Q: What is the target, and where does the binder sit?

A: It is an Actinomycetes protein of the polyketide cyclase/dehydrase/lipid transport family. The binder, a nanobody, sits against a helical stretch and the neighbouring strands and loops.

Q: Here is the target sequence: MTATGSATLLIDAPRARVREVLLDALSLPSWNSAFLSLAGPAAATLEAEYRITVRPGLKGTFAYEAMDPDLIRMVWQVPGFAEIGDWQFGAEGGRTLVRHDFTHSGPLAAMLRQAYQGVAGLRLDRLQRRLLSG

And the starting nanobody: EVQLVESGGGVVQPGRSLRLSCAASGFTYDNYADHWVRQAPGKGLEWIGNIGSGGSTEYNPSLKSLVTISRDDSTNTLYLQMNSLRAEDTAIYYCARNPLDPENPFIIYWGKGTLVTVSS

The two are predicted to dock like this:
């Protein structure tokens, strides 16, 4: 069973800065509420393997599947739930149009579908706040 | 203190029907989705369906013809009606409440489960 979410936001930051934040895996828990903690290599590569905690006692893995100039794909899973999350970039200049899409799978995906309404937009808002504050 | 307590499990013959109950207490939220989930021996969790606080239902397509979920708001009790039971329906059946919080979408309150054994 699968579920999806999507949102778009024009962020007042250059693409390079947006990508830098998304590729800083160790800082993801500070703004992406999916993760309580994330541990692994400081350098983000397609070969890097990360361990995550989503809630107390619920642990899993995270990795990047794409690091293209206009697409970053993050994948993570815990028992019963997996997410494929895309971050796509467009409309540059001094600003970046960011589209965030995710797909959920596993037996918990249907249970969580309604709670995930609005999460793509919330994640984009938090990304923007992190970029503009610092 | 929030609590979900399932009841109605037991041994039942193939082909028969069974209704499970889940009593909810201690919750203060008006926006939620209540779910039934089962786990057969040696298997992973299988989502059965849900009912939202407004009464709308959604079902696992593979089980839709065999199950009905309802809720009595006056008693705060969730029900699962299962028909034409088969040996593969033997499982621990859980009720669960999701408070539908986008800040914490992974928060789920679970009952203790009730065992259904379909004898063959």
């Amino acid at each position: 069973m699968t579920a999806t979410g999507s949102a778009t936001l024009l962020i007042d930051a250059p693409r390079a800065r947006v990508r830098e934040v998304l590729l800083d895996a160790l800082s993801l828990p500070s703004w992406n509420s999916a993760f309580l903690s994330l541990a692994g290599p400081a350098a983000a590569t397609l070969e890097a393997e990360y361990r995550i905690t989503v809630r107390p006692g619920l642990k899993g893995t995270f990795a990047y599947e794409a690091m293209d100039p206009d697409l970053i794909r993050m994948v993570w899973q815990v028992p019963g739930f997996a997410e494929i999350g895309d971050w796509q970039f467009g409309a540059e200049g001094g600003r970046t149009l960011v589209r965030h899409d995710f797909t959920h799978s596993g037996p918990l995906a249907a249970m969580l579908r309604q709670a995930y309404q609005g999460v793509a937009g919330l994640r984009l808002d938090r990304l923007q706040r992190r970029l503009l504050s610092g | 203190e929030v609590q979900l307590v399932e009841s109605g499990g037991g041994v039942v013959q193939p082909g028969r029907s069974l209704r499970l109950s889940c009593a909810a207490s201690g919750f203060t939220y008006d926006n939620y989705a209540d779910h039934w989930v089962r786990q057969a021996p040696g298997k992973g969790l299988e989502w059965i369906g849900n009912i939202g606080s407004g009464g709308s239902t959604e079902y696992n397509p593979s089980l839709k013809s065999l199950v009905t979920i309802s809720r009595d708001d006056s008693t705060n009790t969730l029900y699962l009606q299962m028909n034409s039971l088969r040996a593969e329906d033997t499982a621990i059946y859980y009720c669960a409440r999701n408070p539908l919080d986008p800040e914490n979408p992974f928060i789920i309150y679970w009952g203790k489960g009730t065992l259904v054994t379909v004898s063959s």

How should I read the results?

A: All structures and binding effects here come from computation, not measurement. Numbering is sequential along each chain, with no antibody scheme. Residues belong to the binder unless marked as the target's.

Q: What does the first trial, E58F/I107L, do?

A: It is predicted to bind better, and both swaps are kept. In CDR2, E58 gives up a salt bridge to target R113, and the phenylalanine only grazes target R113 and Q114. In CDR3, position 107 loses a faint contact with target R55. These contacts don't explain the gain, and neither swap can be credited alone.

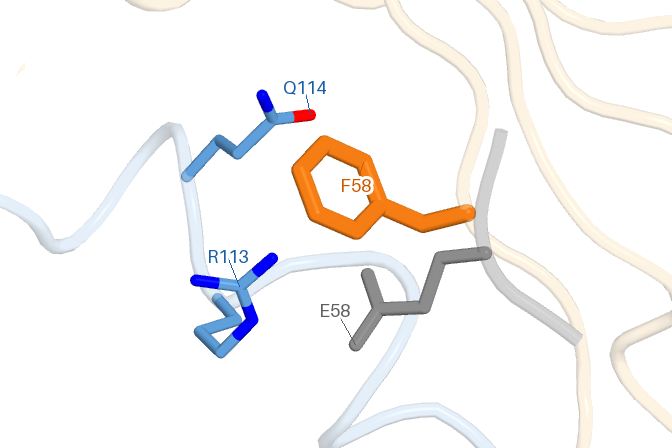
E58F beside target R113 and Q114, with the old side chain gray, the new one orange and target residues blue. Here and below, any dashes link polar atoms that lie close in one sampled model; the text follows the consensus of the predictions, so the two can differ.

Q: What about N98Y in CDR3?

A: Predicted binding is far worse than for the best design so far. N98 lightly touches target L112 and A115, whereas the tyrosine variant cannot be placed reliably. There may be no room for a ring.

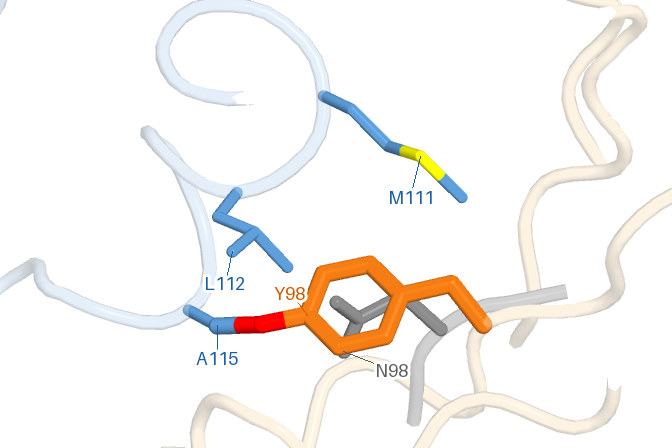
N98Y with target M111, L112 and A115.

Q: And D101V, in the same loop?

A: It is predicted to bind about the same, so D101 stays. Aspartate just brushes target A115, and valine makes no lasting contact, suggesting a peripheral position. The salt bridge from E103 to target R126 also disappears, without an evident net cost.

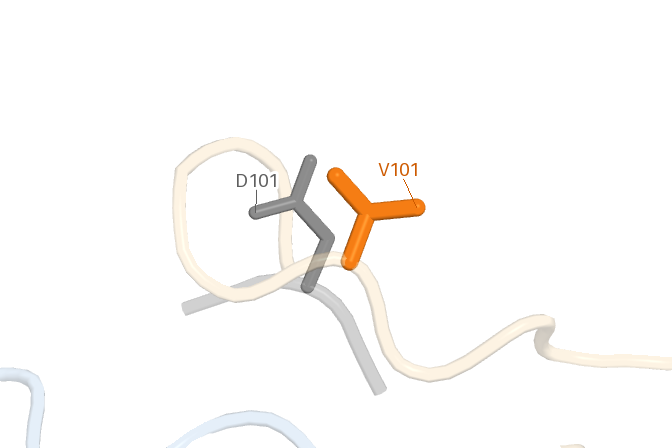
D101V, with no target residue close enough to draw.

Q: How does N98M/E103Q/I108W fare?

A: This variant is predicted to bind far worse. Beforehand, N98 lies near target L112, E103 pairs with target R126, and I108 rests on target M111 and L112. No dependable pose shows the new contacts. Crowding or the lost charge could be responsible.

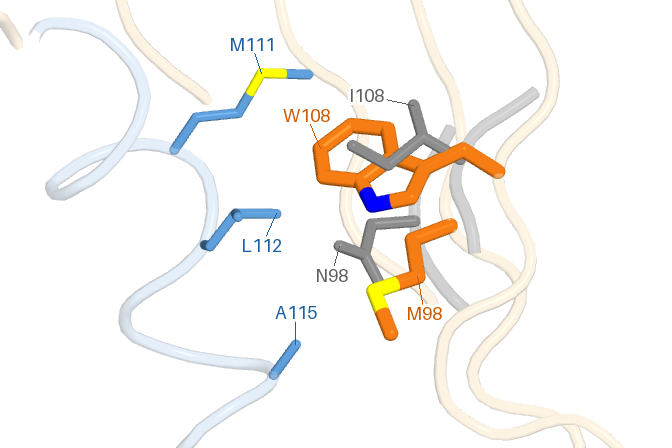
I108W and N98M laid onto the earlier design's pose, with target M111, L112 and A115.

Q: What comes of A33R/G52D/F106M?

A: It is predicted to bind better and becomes the best design so far. In CDR1, arginine lies against target Q114, which alanine hardly reaches. Position 52 in CDR2 has no stable contact either way. In CDR3, M106 keeps phenylalanine's contacts with target L58, V78, F81, L112 and Y116, but loses target V54 and W76. L107 now meets target P56. Flexible methionine may suit this hydrophobic pocket, though the trial doesn't separate the swaps.

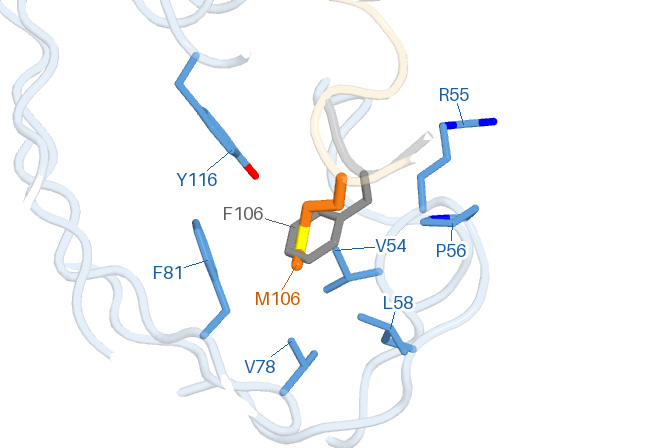
F106M among target V54, L58, V78, F81 and Y116.

Q: And R33Y/F58I/N98S?

A: Predicted binding is essentially unchanged, and the swaps are not adopted. Tyrosine takes over arginine's packing against target Q114, position 58 stays in loose contact, and serine loses N98's light touch on target L112 and A115. Each may be tolerated, or their effects may cancel.

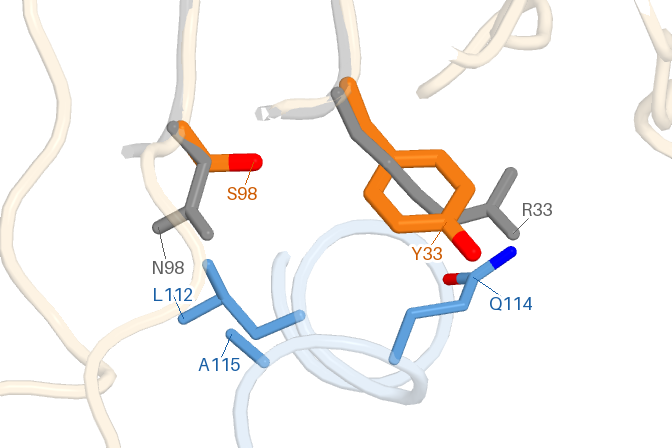
R33Y and N98S with target L112, Q114 and A115.

Q: What does P102T do in CDR3?

A: The design is predicted to bind worse. Both residues only skim target S33, V119 and L122, but elsewhere V37, L100 and L107 lose contact with target M111, A115 and P56 respectively. Proline's rigid backbone may hold the loop in a useful shape.

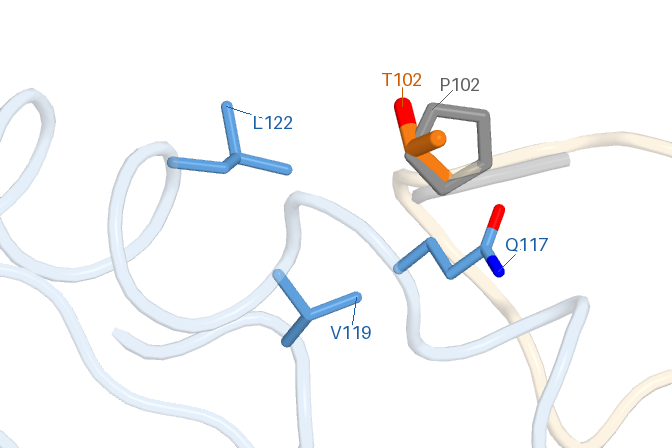
P102T near target Q117, V119 and L122.

Q: And L100I, two residues away?

A: This one is predicted to bind better and is carried forward. Leucine rests against target Q114 and A115, while isoleucine has no persistent contact, and framework V37 loses target M111. The contacts don't account for the improvement; branching nearer the backbone might favor a helpful loop shape.

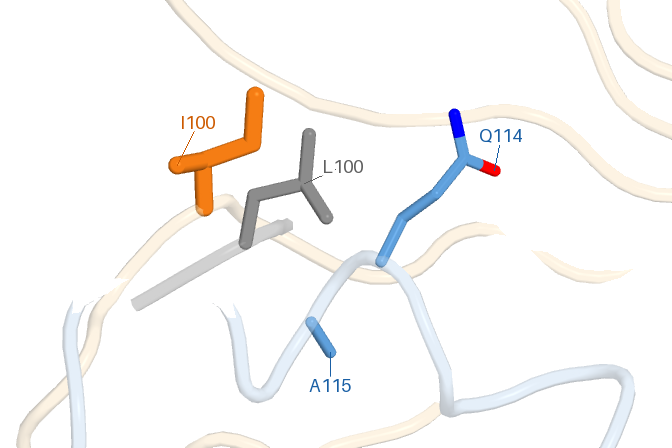
L100I beside target Q114 and A115.

Q: What happens with R33G/P105T?

A: Binding is predicted to be worse. Glycine removes the packing against target Q114. In CDR3, threonine keeps proline's contacts with target A115 and Y116 and adds a hydrogen bond to the latter, but N104 and L107 let go of target R55 and P56. Lost packing or rigidity may outweigh the new bonding.

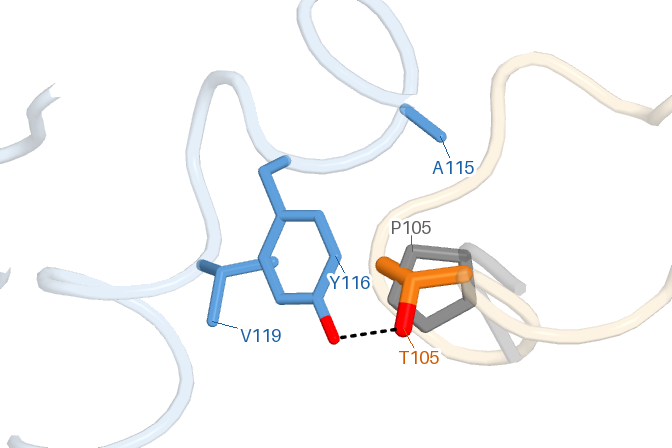
P105T with target A115, Y116 and V119.

Q: How about R33Y/E103D/M106W?

A: It is also predicted to bind worse. Tyrosine still meets target Q114. The shorter aspartate retains the salt bridge to target R126 but loses target L122. Tryptophan touches more of the pocket than methionine, yet N104 and L107 lose their contacts, so its bulk may displace the loop.

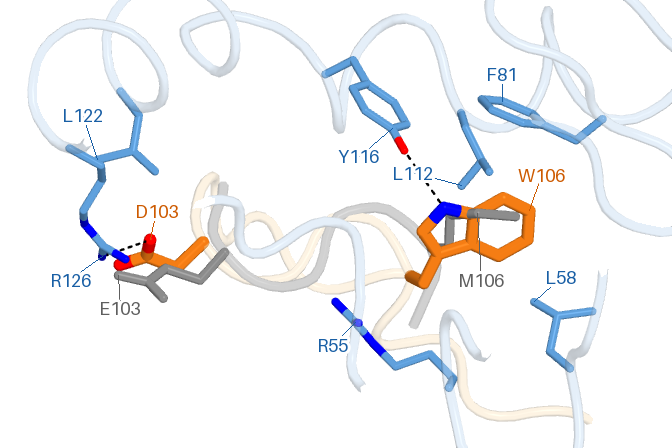
M106W and E103D with target L58, F81, Y116, L122 and R126.

Q: What is the result for N50Q/N98M/P102F?

A: The prediction is far worse binding. Position 50 in CDR2 keeps its hydrogen bond to target Q114, M98 gains packing against target M111 and L112, and position 102 remains marginal. Meanwhile F58, M106 and L107 lose target Q114, L58 and P56 respectively. This trial cannot assign the blame.

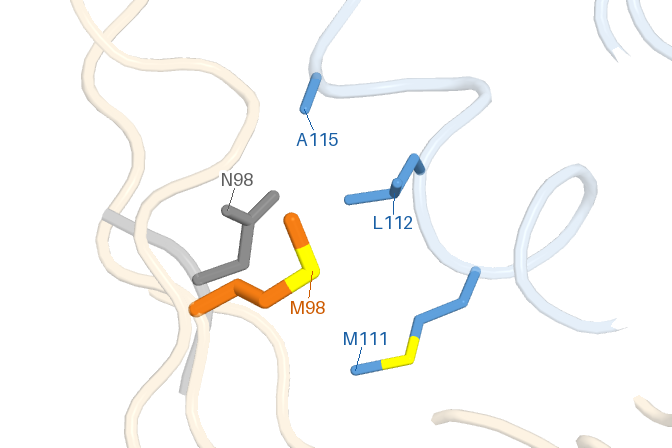
N98M with target M111, L112 and A115.

Q: And N50Q by itself?

A: Alone, it is predicted to bind far worse, so it could account for the previous result. The hydrogen bond to target Q114 survives, but F58 again loses that residue and M106 loses target L58. Accommodating one extra methylene probably shifts the surrounding interface.

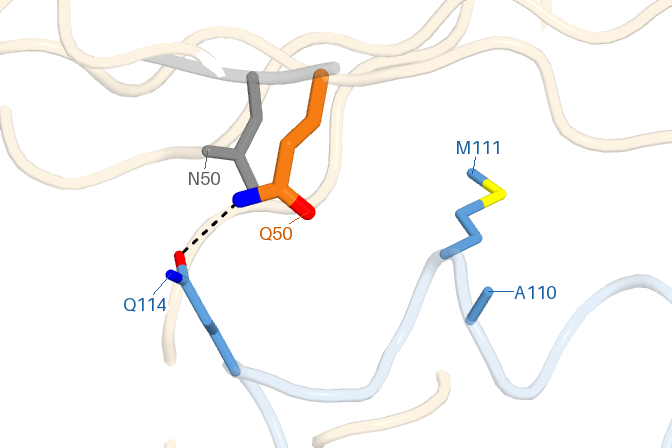
N50Q beside target A110, M111 and Q114.

Q: What does N98L/M106Y give?

A: Far worse predicted binding. Leucine presses against target M111, where asparagine only brushes the helix. Tyrosine reaches additional residues, including target V54 and R55, but lacks methionine's contact with target Y116, and L107 loses target P56. Either swap might disturb the fit.

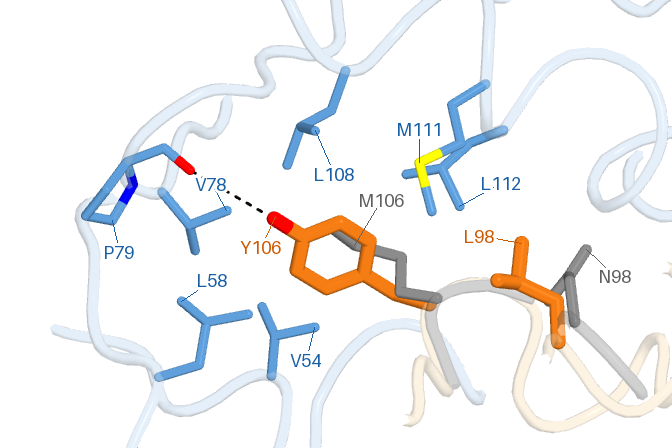
M106Y and N98L among target V54, L58, V78, M111 and L112.

Q: How does R33N compare with the best design so far?

A: It is predicted to bind worse. Asparagine hydrogen-bonds to target Q114 instead of lying against it as arginine does. Since tyrosine also packs there and appears in a neutral combination, covering that residue may matter more than bonding to it.

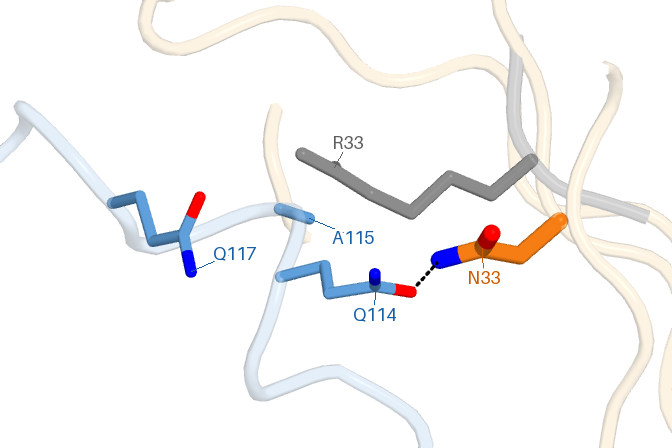
R33N with target Q114, A115 and Q117.

Q: What about M106Y alone?

A: That swap suffices for far worse predicted binding. Tyrosine adds pocket contacts and a backbone hydrogen bond to target R55, but again gives up target Y116, while L107 leaves target P56. Phenylalanine occupies this pocket in earlier designs, so the trouble may be burying the hydroxyl more than fitting a ring.

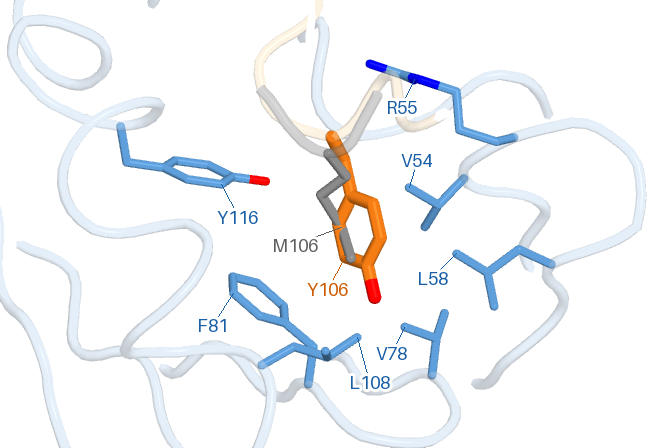
M106Y among target V54, R55, L58, F81 and Y116.

Q: And R33Q/F58N/N104F?

A: Together they are predicted to bind worse. Glutamine keeps the packing against target Q114 and adds a hydrogen bond, but position 58 and N50 both lose that residue. In CDR3, F104 lacks asparagine's contact with target R55. The losses plausibly outweigh the added bond.

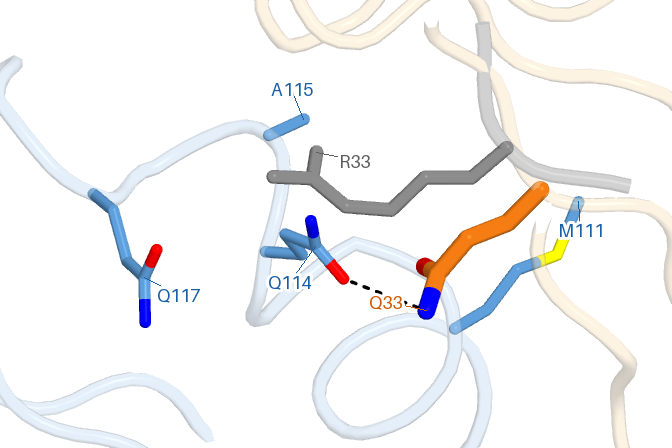
R33Q with target M111, Q114, A115 and Q117.

Q: What follows from E103Y/N104Q?

A: Predicted binding gets worse. Tyrosine stays against target L122 and gains target S33, but cannot replace glutamate's salt bridge to target R126. Glutamine loses target R55. Because that bridge also vanishes in the neutral D101V trial, its loss may not be the whole explanation.

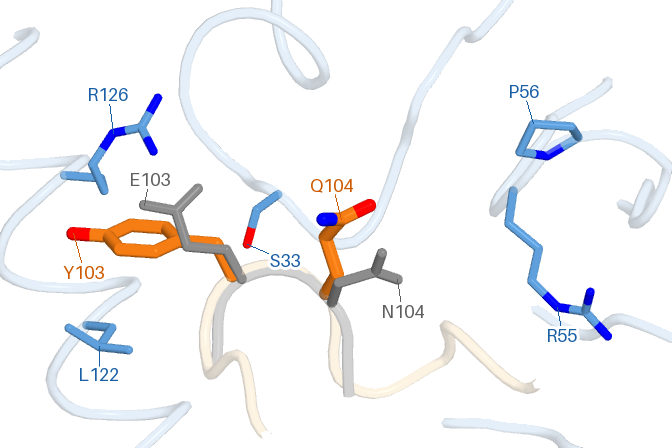
E103Y and N104Q with target S33, R55, L122 and R126.

Q: And N98S/L107W?

A: The pair is predicted to bind worse. Serine drops the faint contacts with target L112 and A115. Tryptophan keeps target P56 and adds target R55, but N104 loses that arginine and M106 loses target L58. As N98S also appears in a neutral combination, crowding by tryptophan is the likelier cause, though unproven.

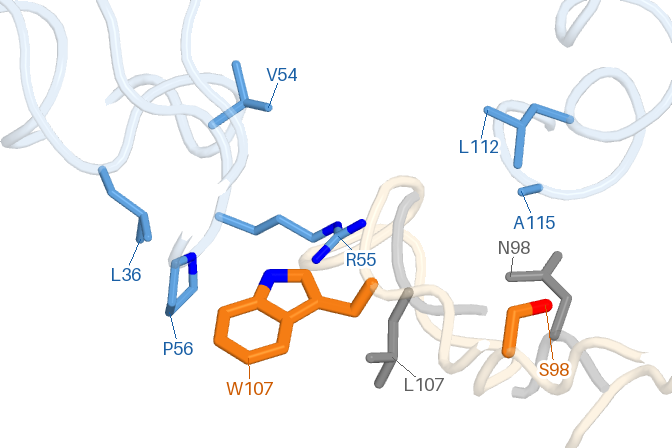
L107W and N98S with target R55, P56, L112 and A115.

Q: Which design is best overall?

A: The one from the L100I trial, carrying A33R/G52D/E58F/L100I/F106M/I107L. It is predicted to bind far better than the start, with a confidently modelled interface.

Its sequence is: EVQLVESGGGVVQPGRSLRLSCAASGFTYDNYRDHWVRQAPGKGLEWIGNIDSGGSTFYNPSLKSLVTISRDDSTNTLYLQMNSLRAEDTAIYYCARNPIDPENPMLIYWGKGTLVTVSS

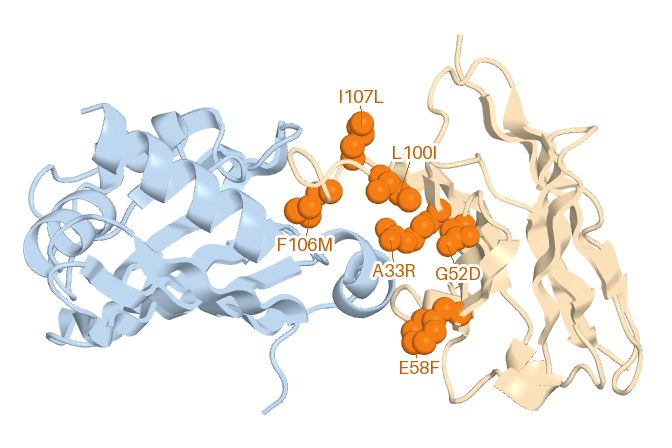
The final complex, with the target pale blue, the binder pale orange and side chains that differ from the start as orange spheres.

Q: So what does this target want from a binder?

A: The predictions favor a largely hydrophobic core. H35, W47, I108 and W110 surround target M111, P105 rests on target A115 and Y116, and a flexible, nonpolar M106 fits against target L58, F81, L112 and Y116.

Around target Q114, they favor a short hydrogen-bonding asparagine at 50, with side chains large enough to pack at 33 and perhaps 58. At the edges, E103 meets target L122 and R126, while N104 and L107 meet target R55 and P56. I100 and P102 are preferred despite little contact, possibly for loop shape.

They disfavor tyrosine at 98 or 106, glutamine at 50, asparagine at 33 and threonine at 102. Tryptophan at 106, 107 or 108 is suspect too, though seen only alongside other swaps. Extra contacts at one position often fail to improve predicted binding when its neighbours lose theirs.